User: The target is a LuxR family transcriptional regulator from Betaproteobacteria.

Target sequence: MEAKHPRAKMANPSNQTHRVTLRQLCNLGLPAPILLPSLLPAIRALVPSSHAAFFYCDASGNMTNIYAERMLPPEAMALYYERYYRDDKVAFSKAYLGRVNSHEPVSRKTVTSAEQETGYYRDVLSVLDAEHVLYGIVRSPHNGHEALGQLSLYRGRDESAFTTQDAAALKDVLHYLSSALVNDPQAVLRSPTEQTAEEAMAVLAEDGEVMFADEAWSRMVRMARGEAISPGNARDEPRAIAAFIQGVLKAARASKRALHWVESPWGRFVFRHHDLDAAGTTKRLVAGTTAKATALVLSRLANESVRLTEGAAKLDLSSQQREVALMIALGLTNAEIGEKLGVSVNTAGYHVKQVFAKLNVHERGEVAQLLRAA

Starting minibinder: MSKEEKRKFLESFLEFMKENFGEDDEDYKKYAKLFEEDPEALFKLINERYDQFGGFFSSFNED

This is the structural model for those sequences.
């Protein structure tokens, strides 16, 4: 049995802690796609909301890539493309271009009674439970007139509308995202851990049709595939996703391993497949044919630096001590810590000693272990 | 928005329409013609048509 380090006293996060965590995530030097799955929950902790999305946009207002915590299920997505896509695409571009030219960096809206009577509300907004939105334009850190995309926070119909305090809180942190969005997509990453950050499952019929899927499956498969997630290619996307999954299964079966990994701009993913007993799995298969379903489990692996940052936020340390703990865990020397803090190496050493004492640890490696466990 | 800001916005909007739907698109042709004749009328028209959408992404021109 492996002995555990004594745990430091866990703190109740404050708004200042959430702000610091967000800043630290944005300053890790990691590509935005690696960060977004952790950035959005960190922002939602600062500005309470049920889900969020980030829309990468070009100068013309086209969405070029999307990270959304909640996506329309397949049937609703099909209806969206049949009835609403053209006008919604134009409306989004119009609204985005107007927001880019606005002096107000954030805005909020609640669905009106008149809007609740529309097919768009019934078929799209109510399905996503997107009754209230708080949104802001994220701008280039090099040119404040250049927009990089839009962040949107959503609340459901049983939640309160966003307030002026919520808008102010978002406004104060938008510039952190600016740095993250311009990071080099080829930046050197610390190795993924073996820890899972997120997991989703589907059950596939022998012909590849999805029989069952977790809510997150569609998003996770799109992330693993690595192509831009854009409404513009949605008509052909189901076919492309099906082909991707069949390729994964073919590769996994050819290697005689249950495990197949894929790397994409969104991180490292692991597919595990399990062929299921044909008994009771024939619901969607050809009558009279014995066939097998396949359970397919998709895991996104945690990024080490992101995991350490999130762990540091949970410890009972001052804001500066959390920064120092994170820098120790990331492997920075006392001299490098001093440079980051704007203090001497001796003063950095003092801070390192204070962190060791408060965490009841004796070695730098113990700090990383503690942050991973938090 | 100033008159110059509205004009720049409308030029960007028309470029978006052209890129995505082509020069032969009936809405693009209608909007491009109206832009040359009366940009303020175009601005009003597109606001009226599209402000009922964008709740998924949210409209800027709300109450």

All structures and binding outcomes here are predictions from modelled complexes, not measurements.

The first candidate is N47T+E62V. Binder N47 hydrogen-bonds to and rests against target K94, while E62 bonds to the target's K109 backbone. Would this variant be predicted to lose grip?

Expert: Yes, its predicted grip loosens greatly, and no reliable pose emerges. Losing those hydrogen bonds may be responsible, but neither mutation can be blamed individually. The starting design remains the running best.

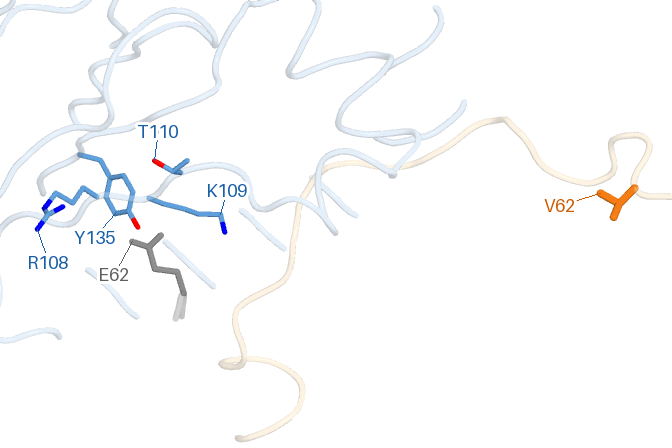
E62V on the earlier design's pose near target R108, K109, T110 and Y135, with the old side chain gray, the new one orange and target residues blue. Dashes in these pictures mark polar contacts in a single prediction; the text counts only contacts that most of the models share.

User: Judge E62Q alone, at the glutamate that bonds to target K109: does predicted binding drop?

Expert: No, it holds steady. Q62 hydrogen-bonds to target S107 instead, suggesting that the negative charge is dispensable. The mutation is not kept.

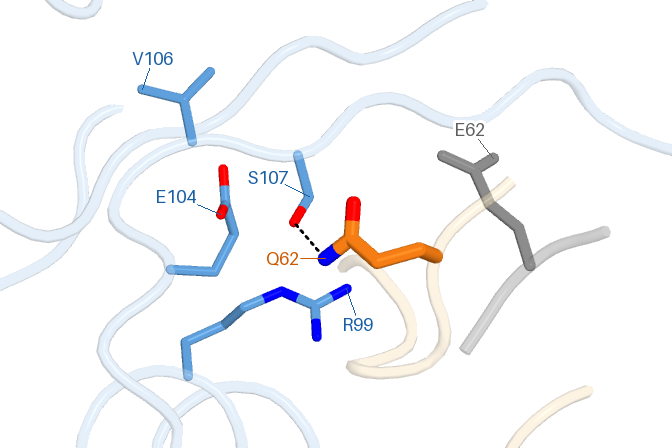
E62Q near target R99, E104, V106 and S107, with the old binder laid onto the new pose.

User: Binder F60 lies against target A95, and E62 bonds to target K109. How's predicted binding affected by F60Y+E62Y?

Expert: It isn't, really. Y60 meets target A95 and R99, while Y62 only grazes target K94. The K109 bond again seems optional, casting suspicion on the earlier N47T without proving it responsible. Neither tyrosine is kept.

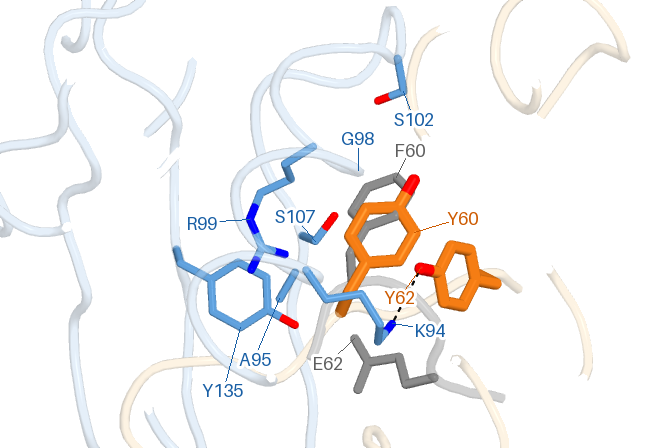
F60Y+E62Y near target K94, A95, R99 and S107.

User: Binder I46, in helix 3, touches target K94. Is predicted binding preserved, improved or reduced following I46A?

Expert: Preserved. The pose shifts and binder F57 leaves target D88, but A46 still reaches K94, so bulk seems unnecessary here. The running best is unchanged.

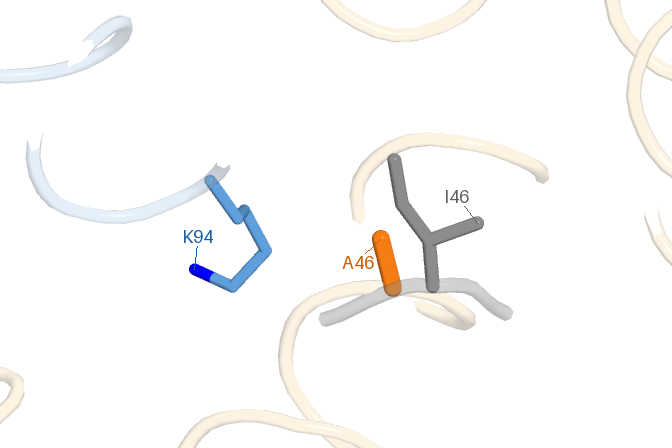
I46A beside target K94.

User: F57, in the binder's tail loop, contacts target F55, M63, D88 and F92, with a backbone hydrogen bond to Q150. If F57M were made, would its predicted grip weaken?

Expert: No, it would tighten. M57 nestles against target F92, A95, Y135 and Q150. Binder D51 also gains a backbone hydrogen bond with target K109, and binder F56 meets target Y154. Flexible methionine may fit this largely hydrophobic patch better than a rigid ring. This becomes the running best.

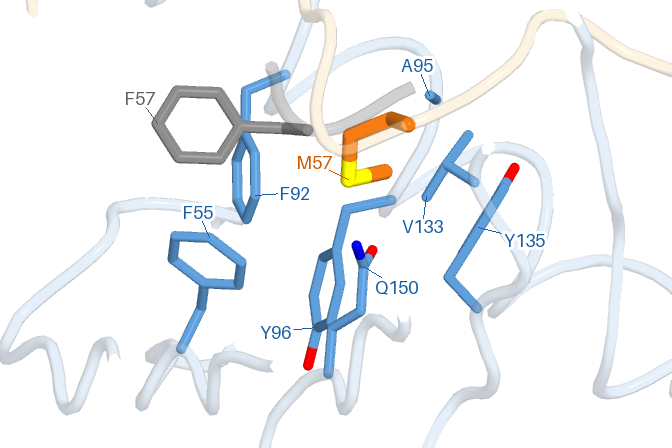
F57M among target F55, F92, A95, Y135 and Q150.

User: Binder G55 makes a backbone hydrogen bond to target Y120. Judge G55M: does predicted binding drop?

Expert: No, it holds steady. M55 touches target L125, A130, V133 and Y154, and its backbone bonds to Y154. However, binder D51 loses its salt bridge with target K94, which may cancel the gain. Glycine stays.

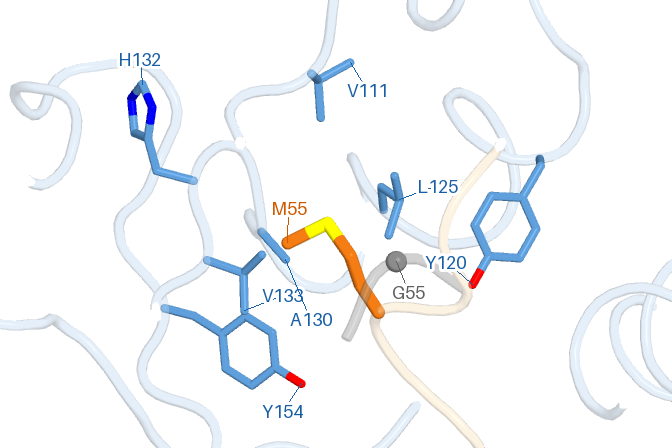
G55M near target Y120, L125, A130, V133 and Y154.

User: Binder E5 touches and hydrogen-bonds to target H103, while S59 only skims target K94, R99, K109 and Y135. How's predicted binding affected by E5H+S59Y?

Expert: Positively. Y59 lies against target G98 and H5 brushes target N101, although the D51 and F56 contacts gained with F57M disappear. Glycine leaves a helix surface open for a ring to cover, which may help, but the credit belongs to the pair. Both join F57M in the running best.

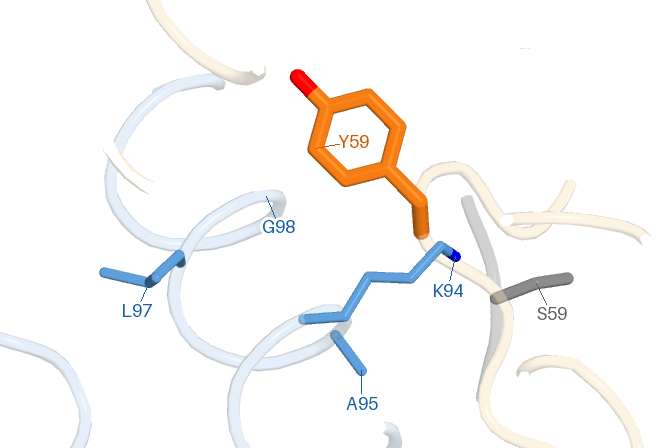
S59Y beside target K94, A95, L97 and G98.

User: Binder G55 bonds to target Y120, and F60 now just grazes target G98. Is predicted binding preserved, improved or reduced following G55M+F60A?

Expert: Preserved. In a shifted pose, M55 contacts target V111, L125 and E131 through V133, bonding to Y154 by its backbone, while A60 meets target Y81 and Y85. Binder D51, F53 and F56 add contacts too, yet no benefit follows, so the tail may simply have several comparable arrangements. Neither mutation is kept.

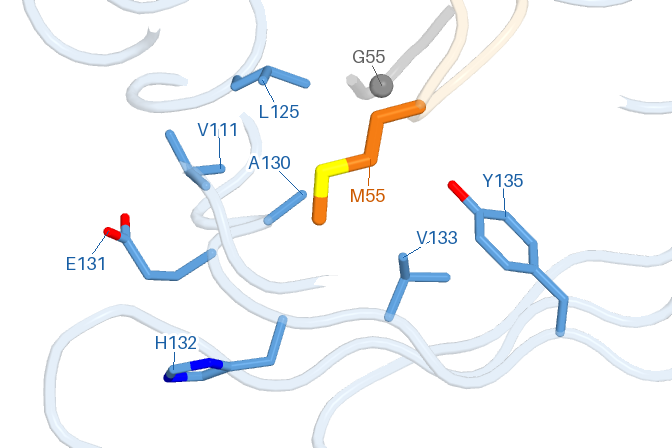
G55M near target V111, L125, E131, H132 and V133.

User: The binder's terminal D63 has only faint contact with target E104 and R108. Would D63A be expected to lose grip?

Expert: Yes, its predicted grip loosens. A63 finds no stable partner. A loose attraction to R108 might be lost, but such weak contacts do not really explain the result. D63 stays.

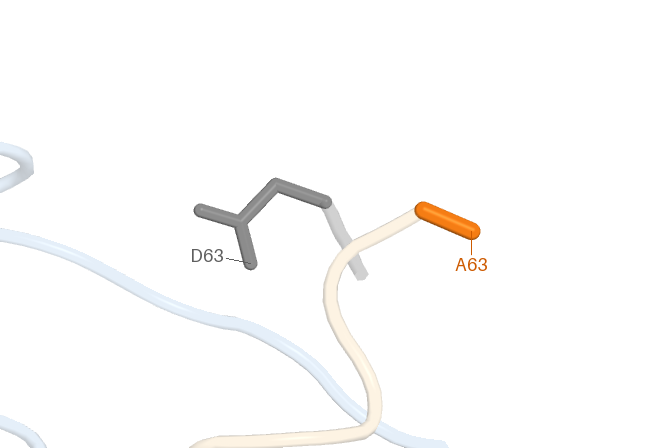
D63A, with the old binder laid onto the new pose and no target residue close enough to draw.

User: In binder helix 1, F13 rests on target V90 and K94, and E19 hydrogen-bonds to target S60. Judge F13M+E19D: does predicted binding drop?

Expert: Yes, it drops. M13 keeps the same partners, but the shorter D19 holds none. Binder F9 loses target L97 and G98, and F16 loses target G61, despite new contacts from binder S12, F21 and F53. Either mutation could be unsettling the helix, and both are discarded.

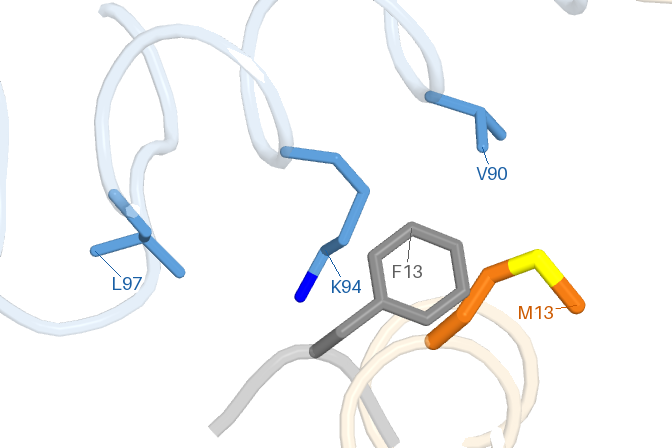
F13M beside target V90, K94 and L97.

User: Binder M57 sits against target F92 and Y135, and D63 skims target E104 and R108. How's predicted binding affected by M57F+D63F?

Expert: Negatively. F57 retains F92 but not Y135, and F63 has no lasting contact. This fits the earlier preferences for methionine and aspartate, though their shares cannot be separated. The running best stands.

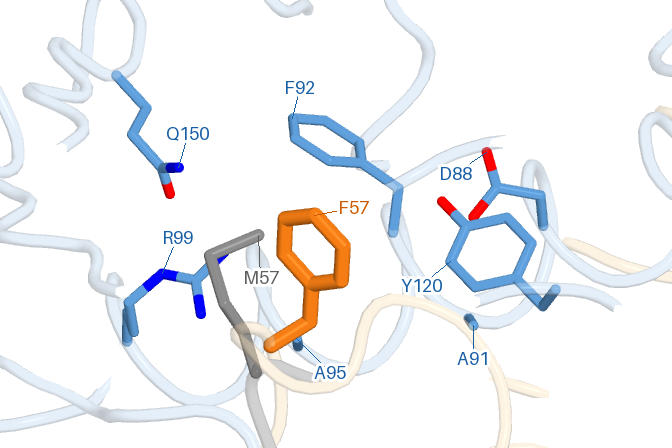
M57F near target D88, A91, F92, A95 and Q150.

User: Binder D25 forms a salt bridge with target R86, and Y50 lies across target D87, V90, A91 and K94. Is predicted binding preserved, improved or reduced following D25Y+Y50W?

Expert: Reduced, sharply, with no trustworthy pose. Tyrosine cannot replace the charge pairing, and tryptophan may crowd the target helix. Either could be responsible, and neither is kept.

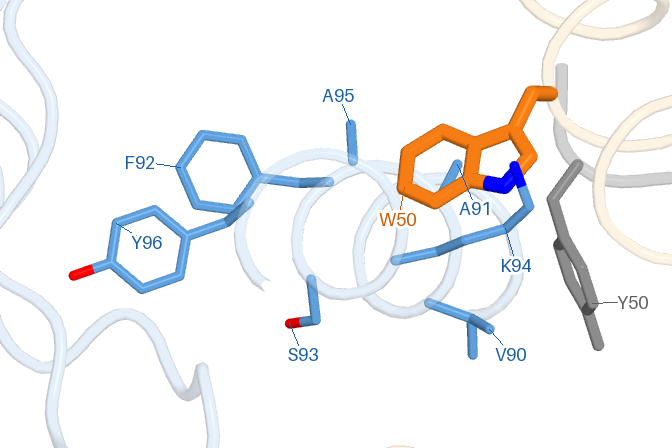
Y50W on the earlier design's pose, near target V90, A91 and K94.

User: Binder F21 leans on target R86 and V90. If F21Y were made, would its predicted grip weaken?

Expert: No, it would tighten. Y21 keeps both partners, while binder F16 stops touching target G61 and N20 stops resting against target K89. A hydroxyl may suit the charged surroundings, but no new hydrogen bond to the target appears, so the contacts leave the gain unexplained. F21Y joins the running best.

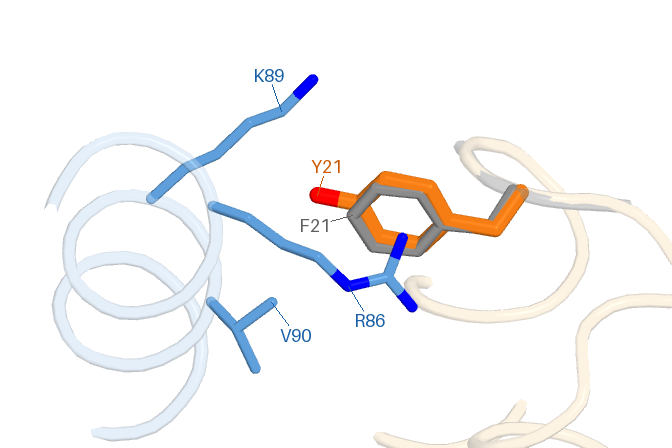
F21Y beside target R86, K89 and V90.

User: Binder F16 covers target N62, K89, V90 and S93, and D25 pairs with target R86. Judge F16D+D25S: does predicted binding drop?

Expert: Yes, it drops steeply, leaving no dependable pose. Replacing a well-packed ring with a charge and removing a salt bridge could each be costly. Both are discarded.

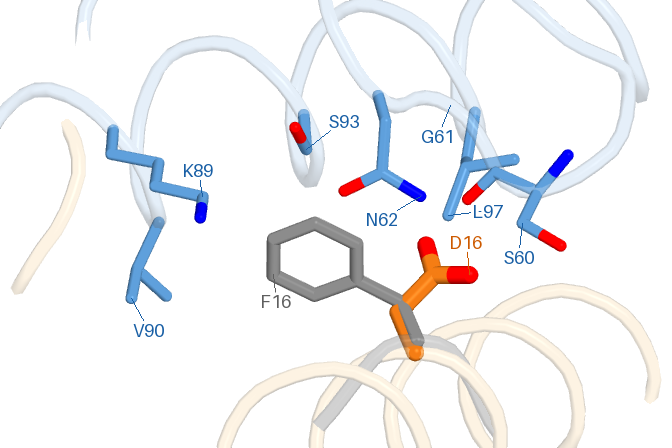
F16D on the earlier design's pose, near target N62, K89, V90 and S93.

User: Binder S12 touches target L97, and Q52 just brushes target T118 and Y120. How's predicted binding affected by S12L+Q52P?

Expert: Very negatively, and the binder cannot be placed with confidence. Leucine may be too large beside L97, or proline may distort the backbone leading into the tail. The running best is unchanged.

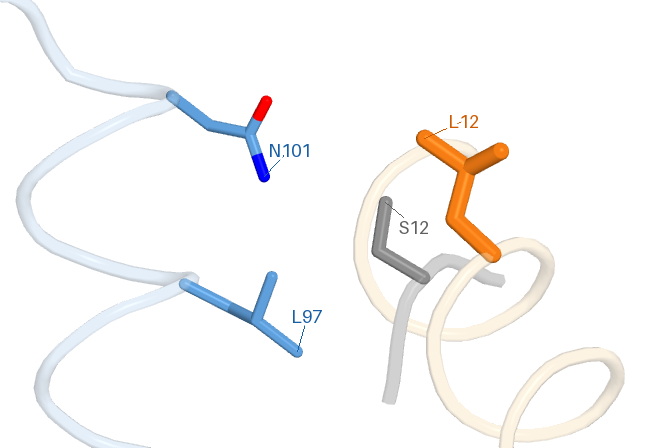
S12L on the earlier design's pose, near target L97 and N101.

User: Which design is best overall, and what does this target want?

Expert: The best carries E5H+F21Y+F57M+S59Y. It is predicted to bind far better than the start, with a confidently modelled interface.

Final sequence: MSKEHKRKFLESFLEFMKENYGEDDEDYKKYAKLFEEDPEALFKLINERYDQFGGFMSYFNED

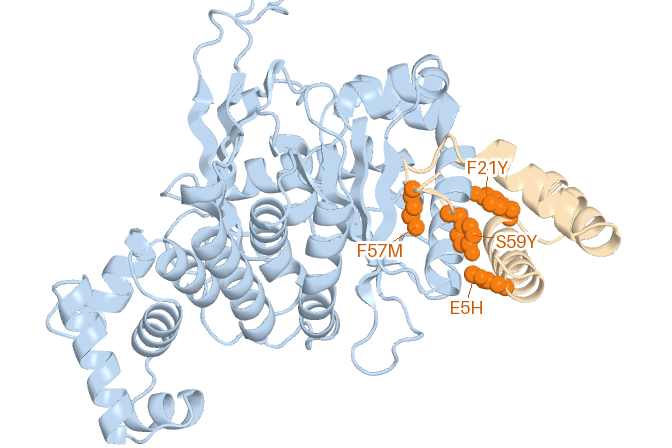
The whole final complex, with the target pale blue, the binder pale orange and side chains that differ from the start as orange spheres.

The predictions favor covering the target helix from R86 to G98 with aromatic side chains: binder F9, F13, F16, Y21 and Y50. Polar partners surround them. Binder D25 and D27 pair with target R86, R49 with target D87, and N47 and D51 with target K94, while E19 bonds to target S60 and N20 to target N62 and K89.

In the tail, they favor flexible, hydrophobic M57 against target F92 and Y135, and a retained D63. Binder H5 and Y59 help as a pair, and in the final model they contact target N101 and R99 respectively. Binder positions 46, 55, 60 and 62 tolerate some changes without a predicted gain.

The predictions argue against replacing D63 with a nonpolar residue. They also suggest caution about removing the D25 charge, altering N47, F13 or F16, shortening E19, enlarging S12 or Y50, or putting proline at 52, although each of those warnings rests only on paired mutations.